Side-chain changes in a minibinder directed at a gammaproteobacterial glutaredoxin

Target glutaredoxin: MSTEETIKKQIADNRVLIYMKGTPDAPECGFSAKAVAALKSTGTDLAYVNVLQSPFIRERLPKISGWPTFPQLFVNGELIGGSDIVVDMVADGSLQPLLAQAAEA

Starting binder, 82 residues: SAARRRLRRLQRLFVRFMLRHPPSAFRHRVEGDRLVVTSSVPLPVKDVDDDGMRVSADGRTASFRRKDPLARALRQWFEENQ

This is the structural model for those sequences.
Amino acid sequence: MSTEETIKKQIADNRVLIYMKGTPDAPECGFSAKAVAALKSTGTDLAYVNVLQSPFIRERLPKISGWPTFPQLFVNGELIGGSDIVVDMVADGSLQPLLAQAAEA
Amino acid sequence: SAARRRLRRLQRLFVRFMLRHPPSAFRHRVEGDRLVVTSSVPLPVKDVDDDGMRVSADGRTASFRRKDPLARALRQWFEENQ
Repeated sequence: MSTEETIKKQIADNRVLIYMKGTPDAPECGFSAKAVAALKSTGTDLAYVNVLQSPFIRERLPKISGWPTFPQLFVNGELIGGSDIVVDMVADGSLQPLLAQAAEA
Repeated sequence: SAARRRLRRLQRLFVRFMLRHPPSAFRHRVEGDRLVVTSSVPLPVKDVDDDGMRVSADGRTASFRRKDPLARALRQWFEENQ
């Protein structure tokens, strides 16, 4: 299965998915740490891919998603954004309805 | 909004294009409240005049509001790849 096919399956199989450096319990980049902390504050279940352990995914995902850096959050198969967008949307309350809809589906 | 969705599509088109070329094909600088990216190859769009993304008539210069989340991500990308 190609790297692109793997990415598409990951996004399709996980309603809330973050591609990040490290893991939610041990982030390895300040940007990833900020995004995860914000997401954890919402109480949502969060799937992840540690791109430091998947160099082909790390290289390919930005070319598919159109976002140049990590982390990248996907909700119901759609790119939400990177660290700044996630943090801002948690702070202003706009992300939480999308997360709730993902949990109900 | 439709306008915001169009802007995000243009921004993603730019990023996908950029990432299919060597990082050395692009240079960046900050000019006032804008991040400016110059390209040694023709960009996939030209003559775009949106405050969130402008592209020159010759298709070689794109700019974004400096504080836009994409512009901040691009600055991070340039730091990591140049």

The target site centred on a loop running from Gly66 to Phe70, with Pro62 and Lys63 in the preceding helix and Lys21, Phe31, Asp84 and Ile85 nearby. The binder approached it with two helices, the first bearing positions 12 to 20 and the second positions 69 to 80. All structures and outcomes were computed by comparing predicted complexes, and none was measured.

In the first round, R16Q+L74I was predicted to make the binder hold the target more strongly than the starting design did. Binder Arg16 had rested against target Lys63, whereas Gln16 hydrogen-bonded to the backbone of Lys63 and Ile64. A neutral amide may suit this lysine-bearing helix better than another positive charge. Ile74 only grazed target Pro68, which Leu74 had lain against, and binder Arg12 and Leu70 also lost some packing. Neither change could be credited alone, and both were carried forward.

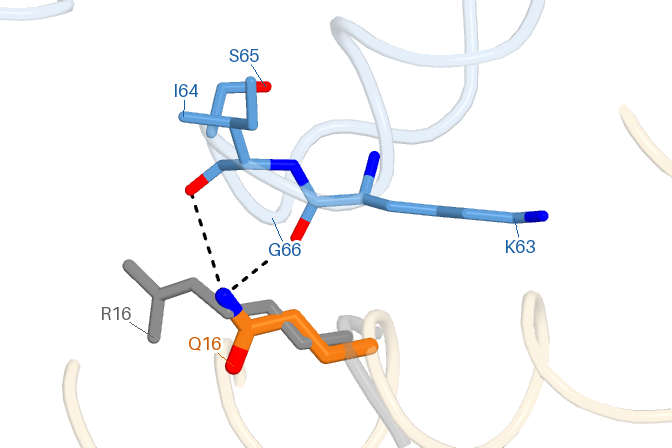
R16Q beside target Lys63, Ile64 and Gly66, with the old side chain in gray, the new one in orange and target residues in blue. Here and below, any dashes link polar atoms that lie close in one sampled model; the text goes by what most predictions agree on, which may be fewer bonds.

In round 2, the L70Y mutant was expected to bind less avidly than the best design so far. Tyr70 kept the leucine's contact with target Trp67 and added a hydrogen bond to the Gly66 backbone. The contacts did not explain the decline.

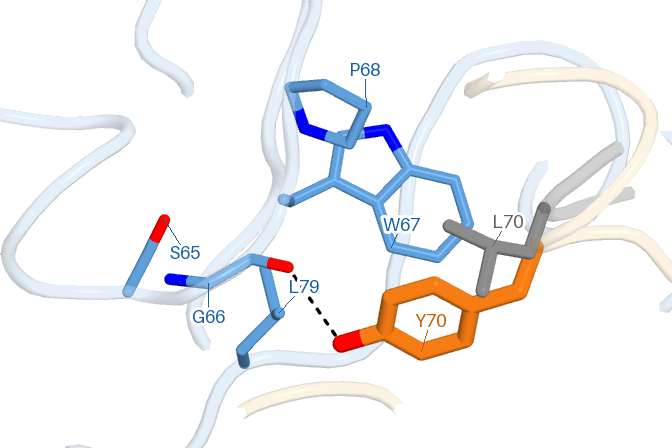
L70Y with target Gly66, Trp67 and Pro68.

Round 3 tested A73V, and predicted affinity went sharply down. Val73 sat against target Trp67 and Pro68, as alanine had, but binder Gln76 lost contact with target Thr69. The branched side chain may have held the second helix away from the loop.

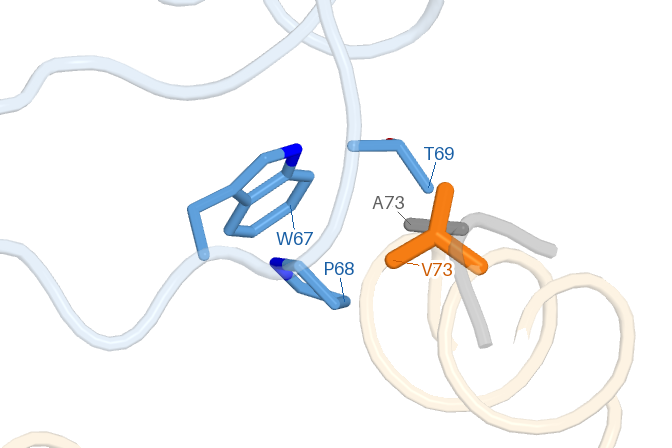
A73V with target Trp67, Pro68 and Thr69.

The A73T change in round 4 seemed to hurt modelled binding badly. The complex could not be placed reliably, so no new contacts could be read. Threonine is branched like valine, again suggesting little room beside target Trp67 and Pro68.

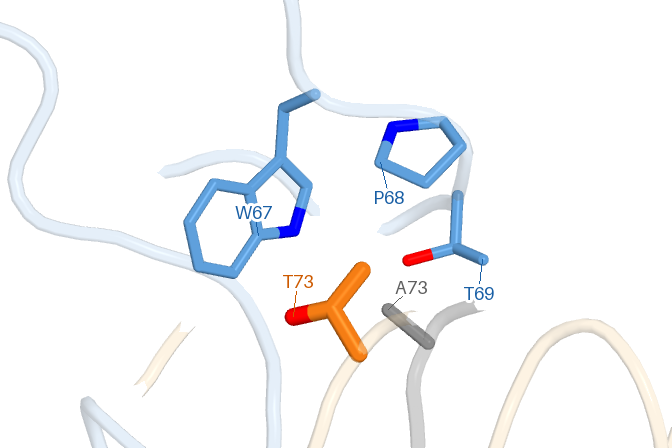
A73T with target Trp67, Pro68 and Thr69.

After A73Q+E80Y in round 5, computed affinity stood far below that of the best design so far. Gln73 still met target Trp67 and Pro68 and added a hydrogen bond to Thr69, but binder Gln76 lost its contact there. Binder Glu80 had formed a salt bridge with target Lys21, while Tyr80 found no steady partner. Crowding, the lost charge pair or both could have been responsible.

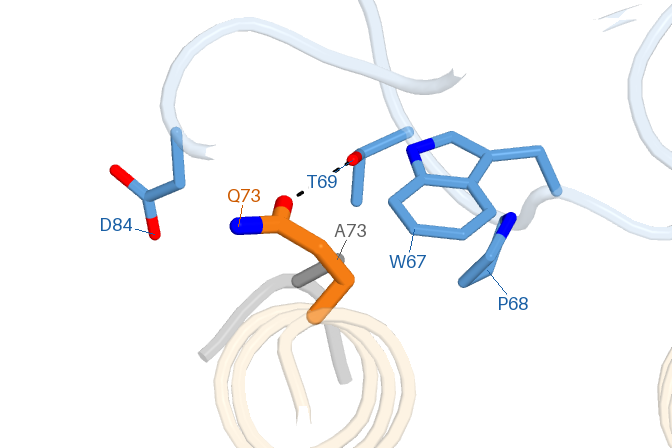
A73Q with target Trp67, Pro68, Thr69 and Asp84.

With L70P+E80I in round 6, the binder was predicted to bind much less strongly. No dependable arrangement of the two proteins emerged. Proline could have disturbed the helix where Leu70 met target Trp67, and isoleucine could not supply a charge to pair with target Lys21.

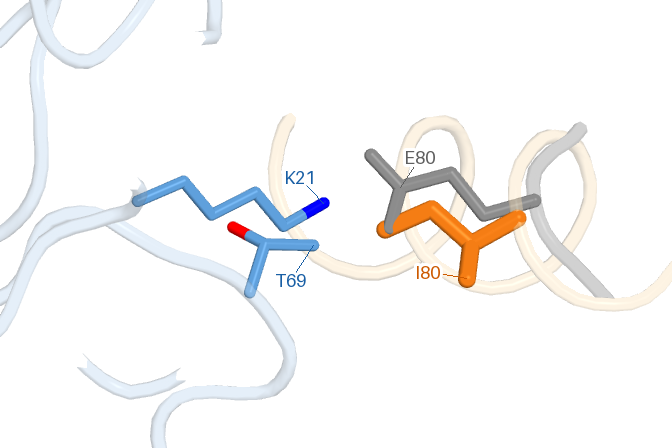
E80I near target Lys21 and Thr69, with the variant laid onto the earlier design's pose.

The L19D+R72Q mutant of round 7 was expected to bind far less avidly than the best design so far. Its position on the target was uncertain. Aspartate put a charge where binder Leu19 had nestled against target Pro62 and Lys63, and glutamine removed the positive charge that binder Arg72 had paired with target Asp84. Either could have been costly.

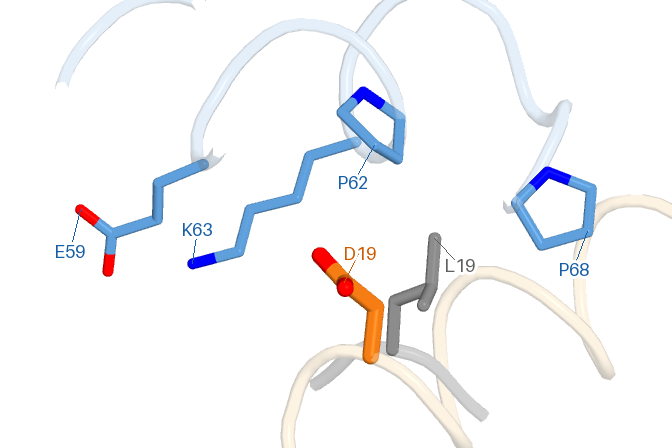
L19D with target Glu59, Pro62, Lys63 and Pro68.

Round 8 introduced L19F+E80S, and predicted affinity fell steeply. Phe19 retained the contacts with target Pro62 and Lys63 and also reached Pro68. However, Ser80 had no lasting contact to replace the Lys21 salt bridge, and binder Gln16 lost its hydrogen bond to target Lys63. Wider nonpolar contact was evidently not enough in this combination.

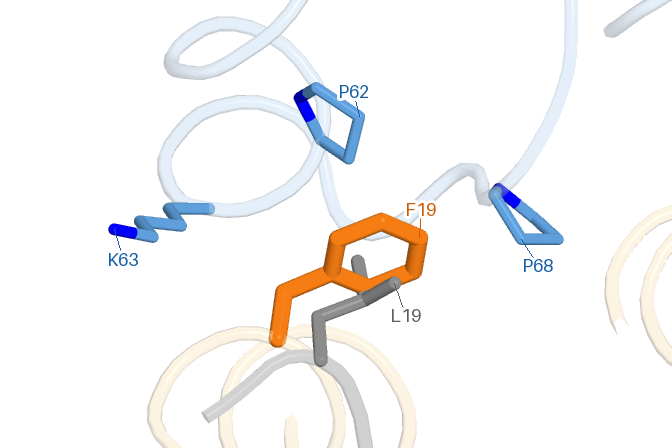
L19F with target Pro62, Lys63 and Pro68.

The L19M change in round 9 seemed to help modelled binding. Met19 kept the leucine's contacts with target Pro62 and Lys63 and extended to Pro68. Binder Arg20 gained a hydrogen bond to the Lys63 backbone as Gln16 lost its own. A flexible, unbranched side chain plausibly fitted well between the prolines. L19M joined R16Q and L74I in the best design so far.

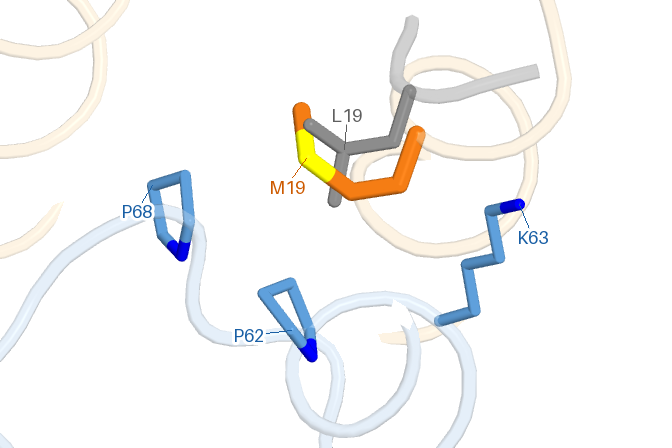
L19M with target Pro62, Lys63 and Pro68.

Computed affinity after A73T+E80W, in round 10, lay well below that of the best design so far. Thr73 remained against target Trp67 and Pro68, while Trp80 leaned on Pro68 and Thr69 in place of the Lys21 salt bridge. The binder shifted, and its Arg4 and Arg8 paired with target Asp92 and Asp88, respectively. These gains did not rescue a pose in which binder Val15, Gln16 and Met19 all lost contacts.

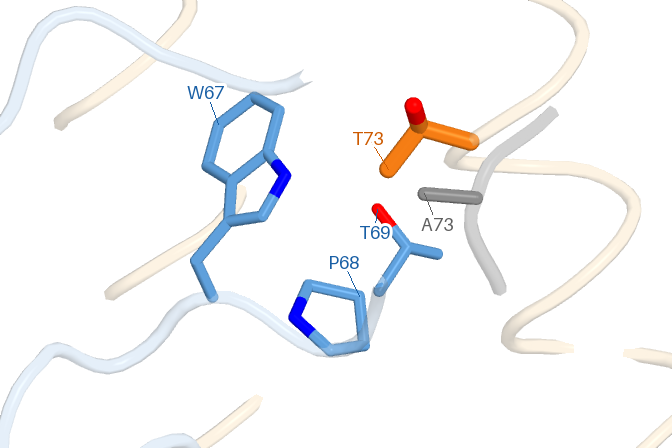
A73T with target Trp67, Pro68 and Thr69.

In round 11, M19F+L70I was predicted to make the binder attach much less strongly. Phe19 touched the same target residues as methionine, and Ile70 still met Trp67. Binder Arg20 lost its hold on target Lys63, although Gln16 regained a hydrogen bond there. Stiffer side chains may have fitted less well, but the contacts hardly accounted for so large a loss.

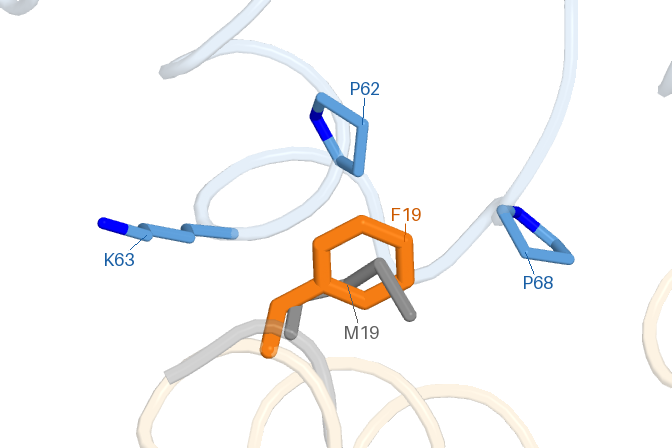
M19F with target Pro62, Lys63 and Pro68.

The V15L mutant of round 12 was expected to bind far less avidly than the best design so far. Binder Val15 had lain against target Gly66, Trp67 and Pro68, and with leucine no trustworthy pose was obtained. Since both residues are nonpolar, length or shape was the likely problem.

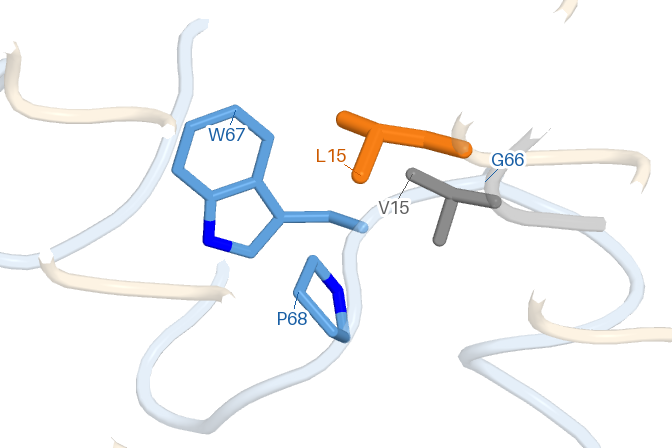
V15L with target Gly66, Trp67 and Pro68.

Round 13 tested Q76I, and predicted affinity stayed essentially flat. Ile76 rested on target Phe31 and Thr69 just as glutamine had, suggesting that this contact did not require the amide. Gln76 was retained.

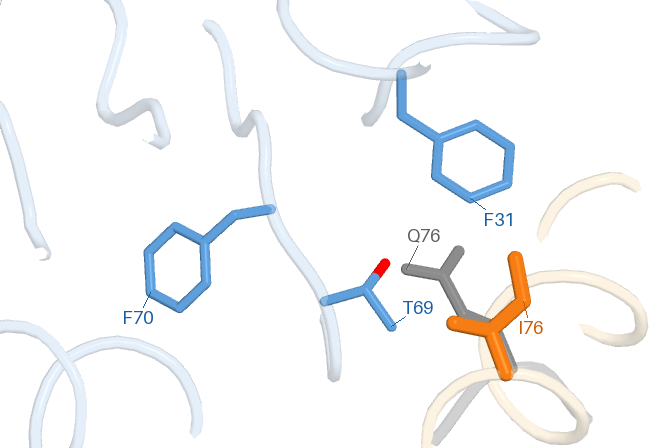
Q76I with target Phe31, Thr69 and Phe70.

The L70Q+R72Y changes in round 14 seemed to hurt modelled binding severely. The binder's placement was unresolved. Glutamine offered a polar group where leucine had met target Trp67, and tyrosine could not form a salt bridge with target Asp84, but their effects could not be separated.

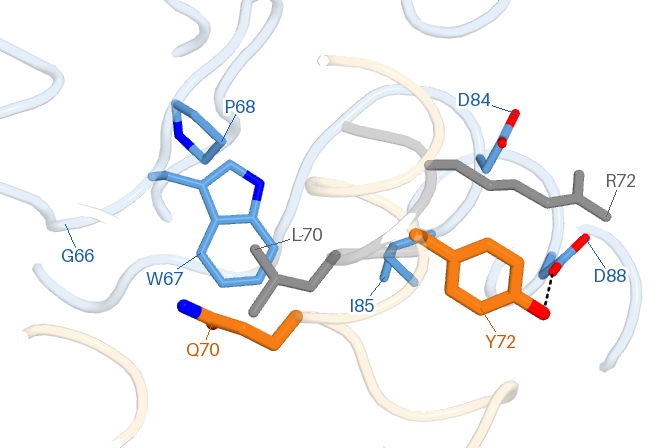
L70Q and R72Y with target Trp67, Pro68, Asp84 and Ile85.

After L70F+R72N in round 15, computed affinity stood below that of the best design so far. Phe70 preserved the contact with target Trp67, while the short, neutral Asn72 only brushed Asp84. The lost salt bridge may have contributed, although an aromatic residue at binder position 70 had also fared worse on its own.

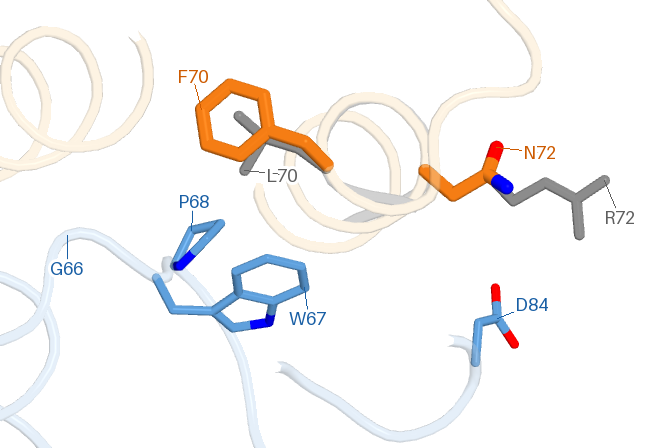
L70F and R72N with target Gly66, Trp67, Pro68 and Asp84.

With Q16M+R72F in round 16, the binder was predicted to bind much less strongly. Met16 gave up the hydrogen bond to the target Ile64 backbone for glancing contacts, and Phe72 scarcely reached target Asp84. Both nonpolar replacements thus removed a polar interaction and supplied little packing in return.

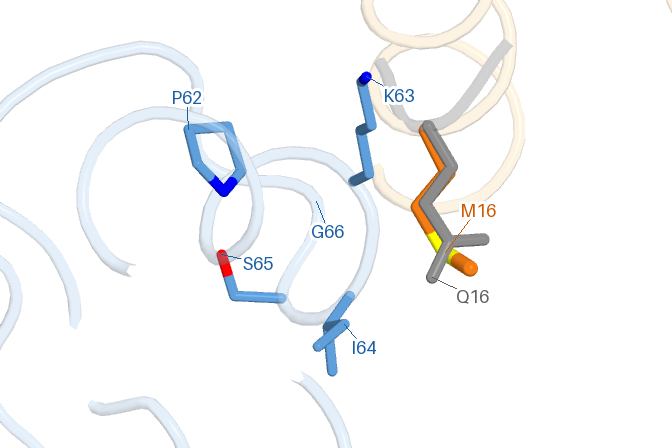
Q16M with target Pro62, Lys63, Ile64 and Gly66.

The Q16R+M19L mutant of round 17, which restored two starting residues, was expected to bind less avidly than the best design so far. Arg16 lay against target Lys63 and Ile64 without the backbone hydrogen bond, and Leu19 no longer reached Pro68. This agreed with the earlier gains but did not isolate the effect of position 16.

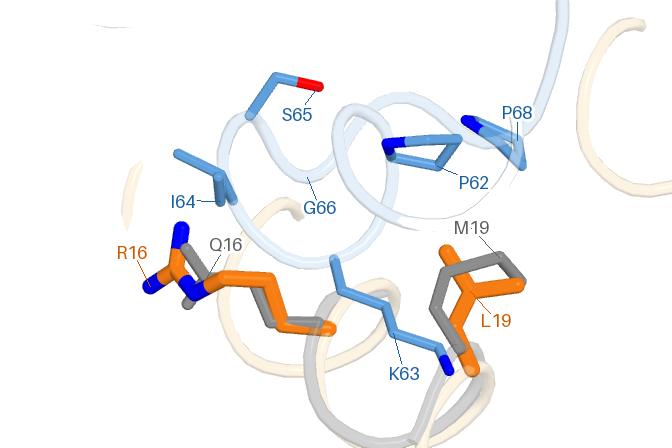
Q16R and M19L with target Pro62, Lys63, Ile64 and Pro68.

Round 18 tested Q76E, and predicted affinity was about unchanged. Glu76 kept the contacts with target Phe31 and Thr69, so this position appeared to tolerate a negative charge as well as a nonpolar group. The change was not adopted.

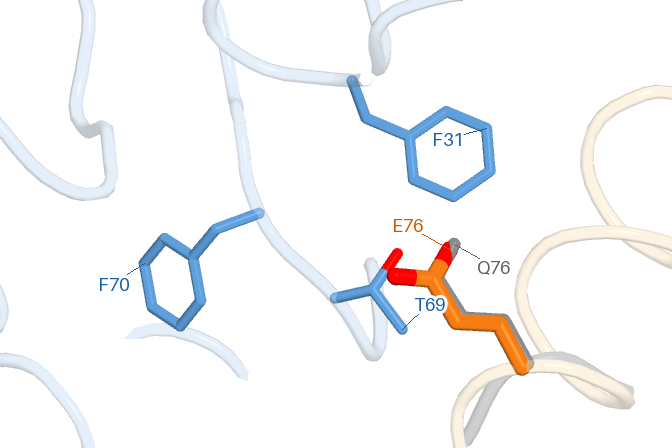
Q76E with target Phe31, Thr69 and Phe70.

The best design overall was that of round 9, carrying R16Q+L19M+L74I. It had a confidently modelled interface and was predicted to bind more strongly than the starting design.

Final binder: SAARRRLRRLQRLFVQFMMRHPPSAFRHRVEGDRLVVTSSVPLPVKDVDDDGMRVSADGRTASFRRKDPLARAIRQWFEENQ

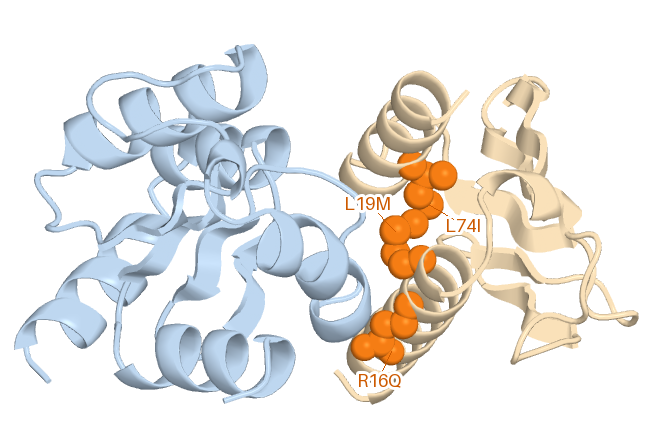
The whole final complex, with the target in pale blue, the binder in pale orange and side chains differing from the start as orange spheres.

Taken together, the predictions favored a close nonpolar fit around target Trp67 and Pro68. On the binder, this meant valine at 15, alanine at 73 and leucine at 70, with Trp77 against target Pro68 and Pro69 against target Ile85, though those last two were never varied. Methionine was preferred to leucine at binder position 19, where it spanned target Pro62, Lys63 and Pro68.

Around this core, the favored design used Gln16 and Arg20 to hydrogen-bond to the backbone of target Ile64 and Lys63, and Arg72 and Glu80 to pair with target Asp84 and Lys21. Every variant lacking either charged partner fared worse, although each also carried another change. Binder position 76 accepted glutamine, isoleucine or glutamate about equally. The predictions argued most directly against enlarging Ala73, lengthening Val15 or placing tyrosine at 70, and they gave no support to trading either salt bridge for extra nonpolar contact.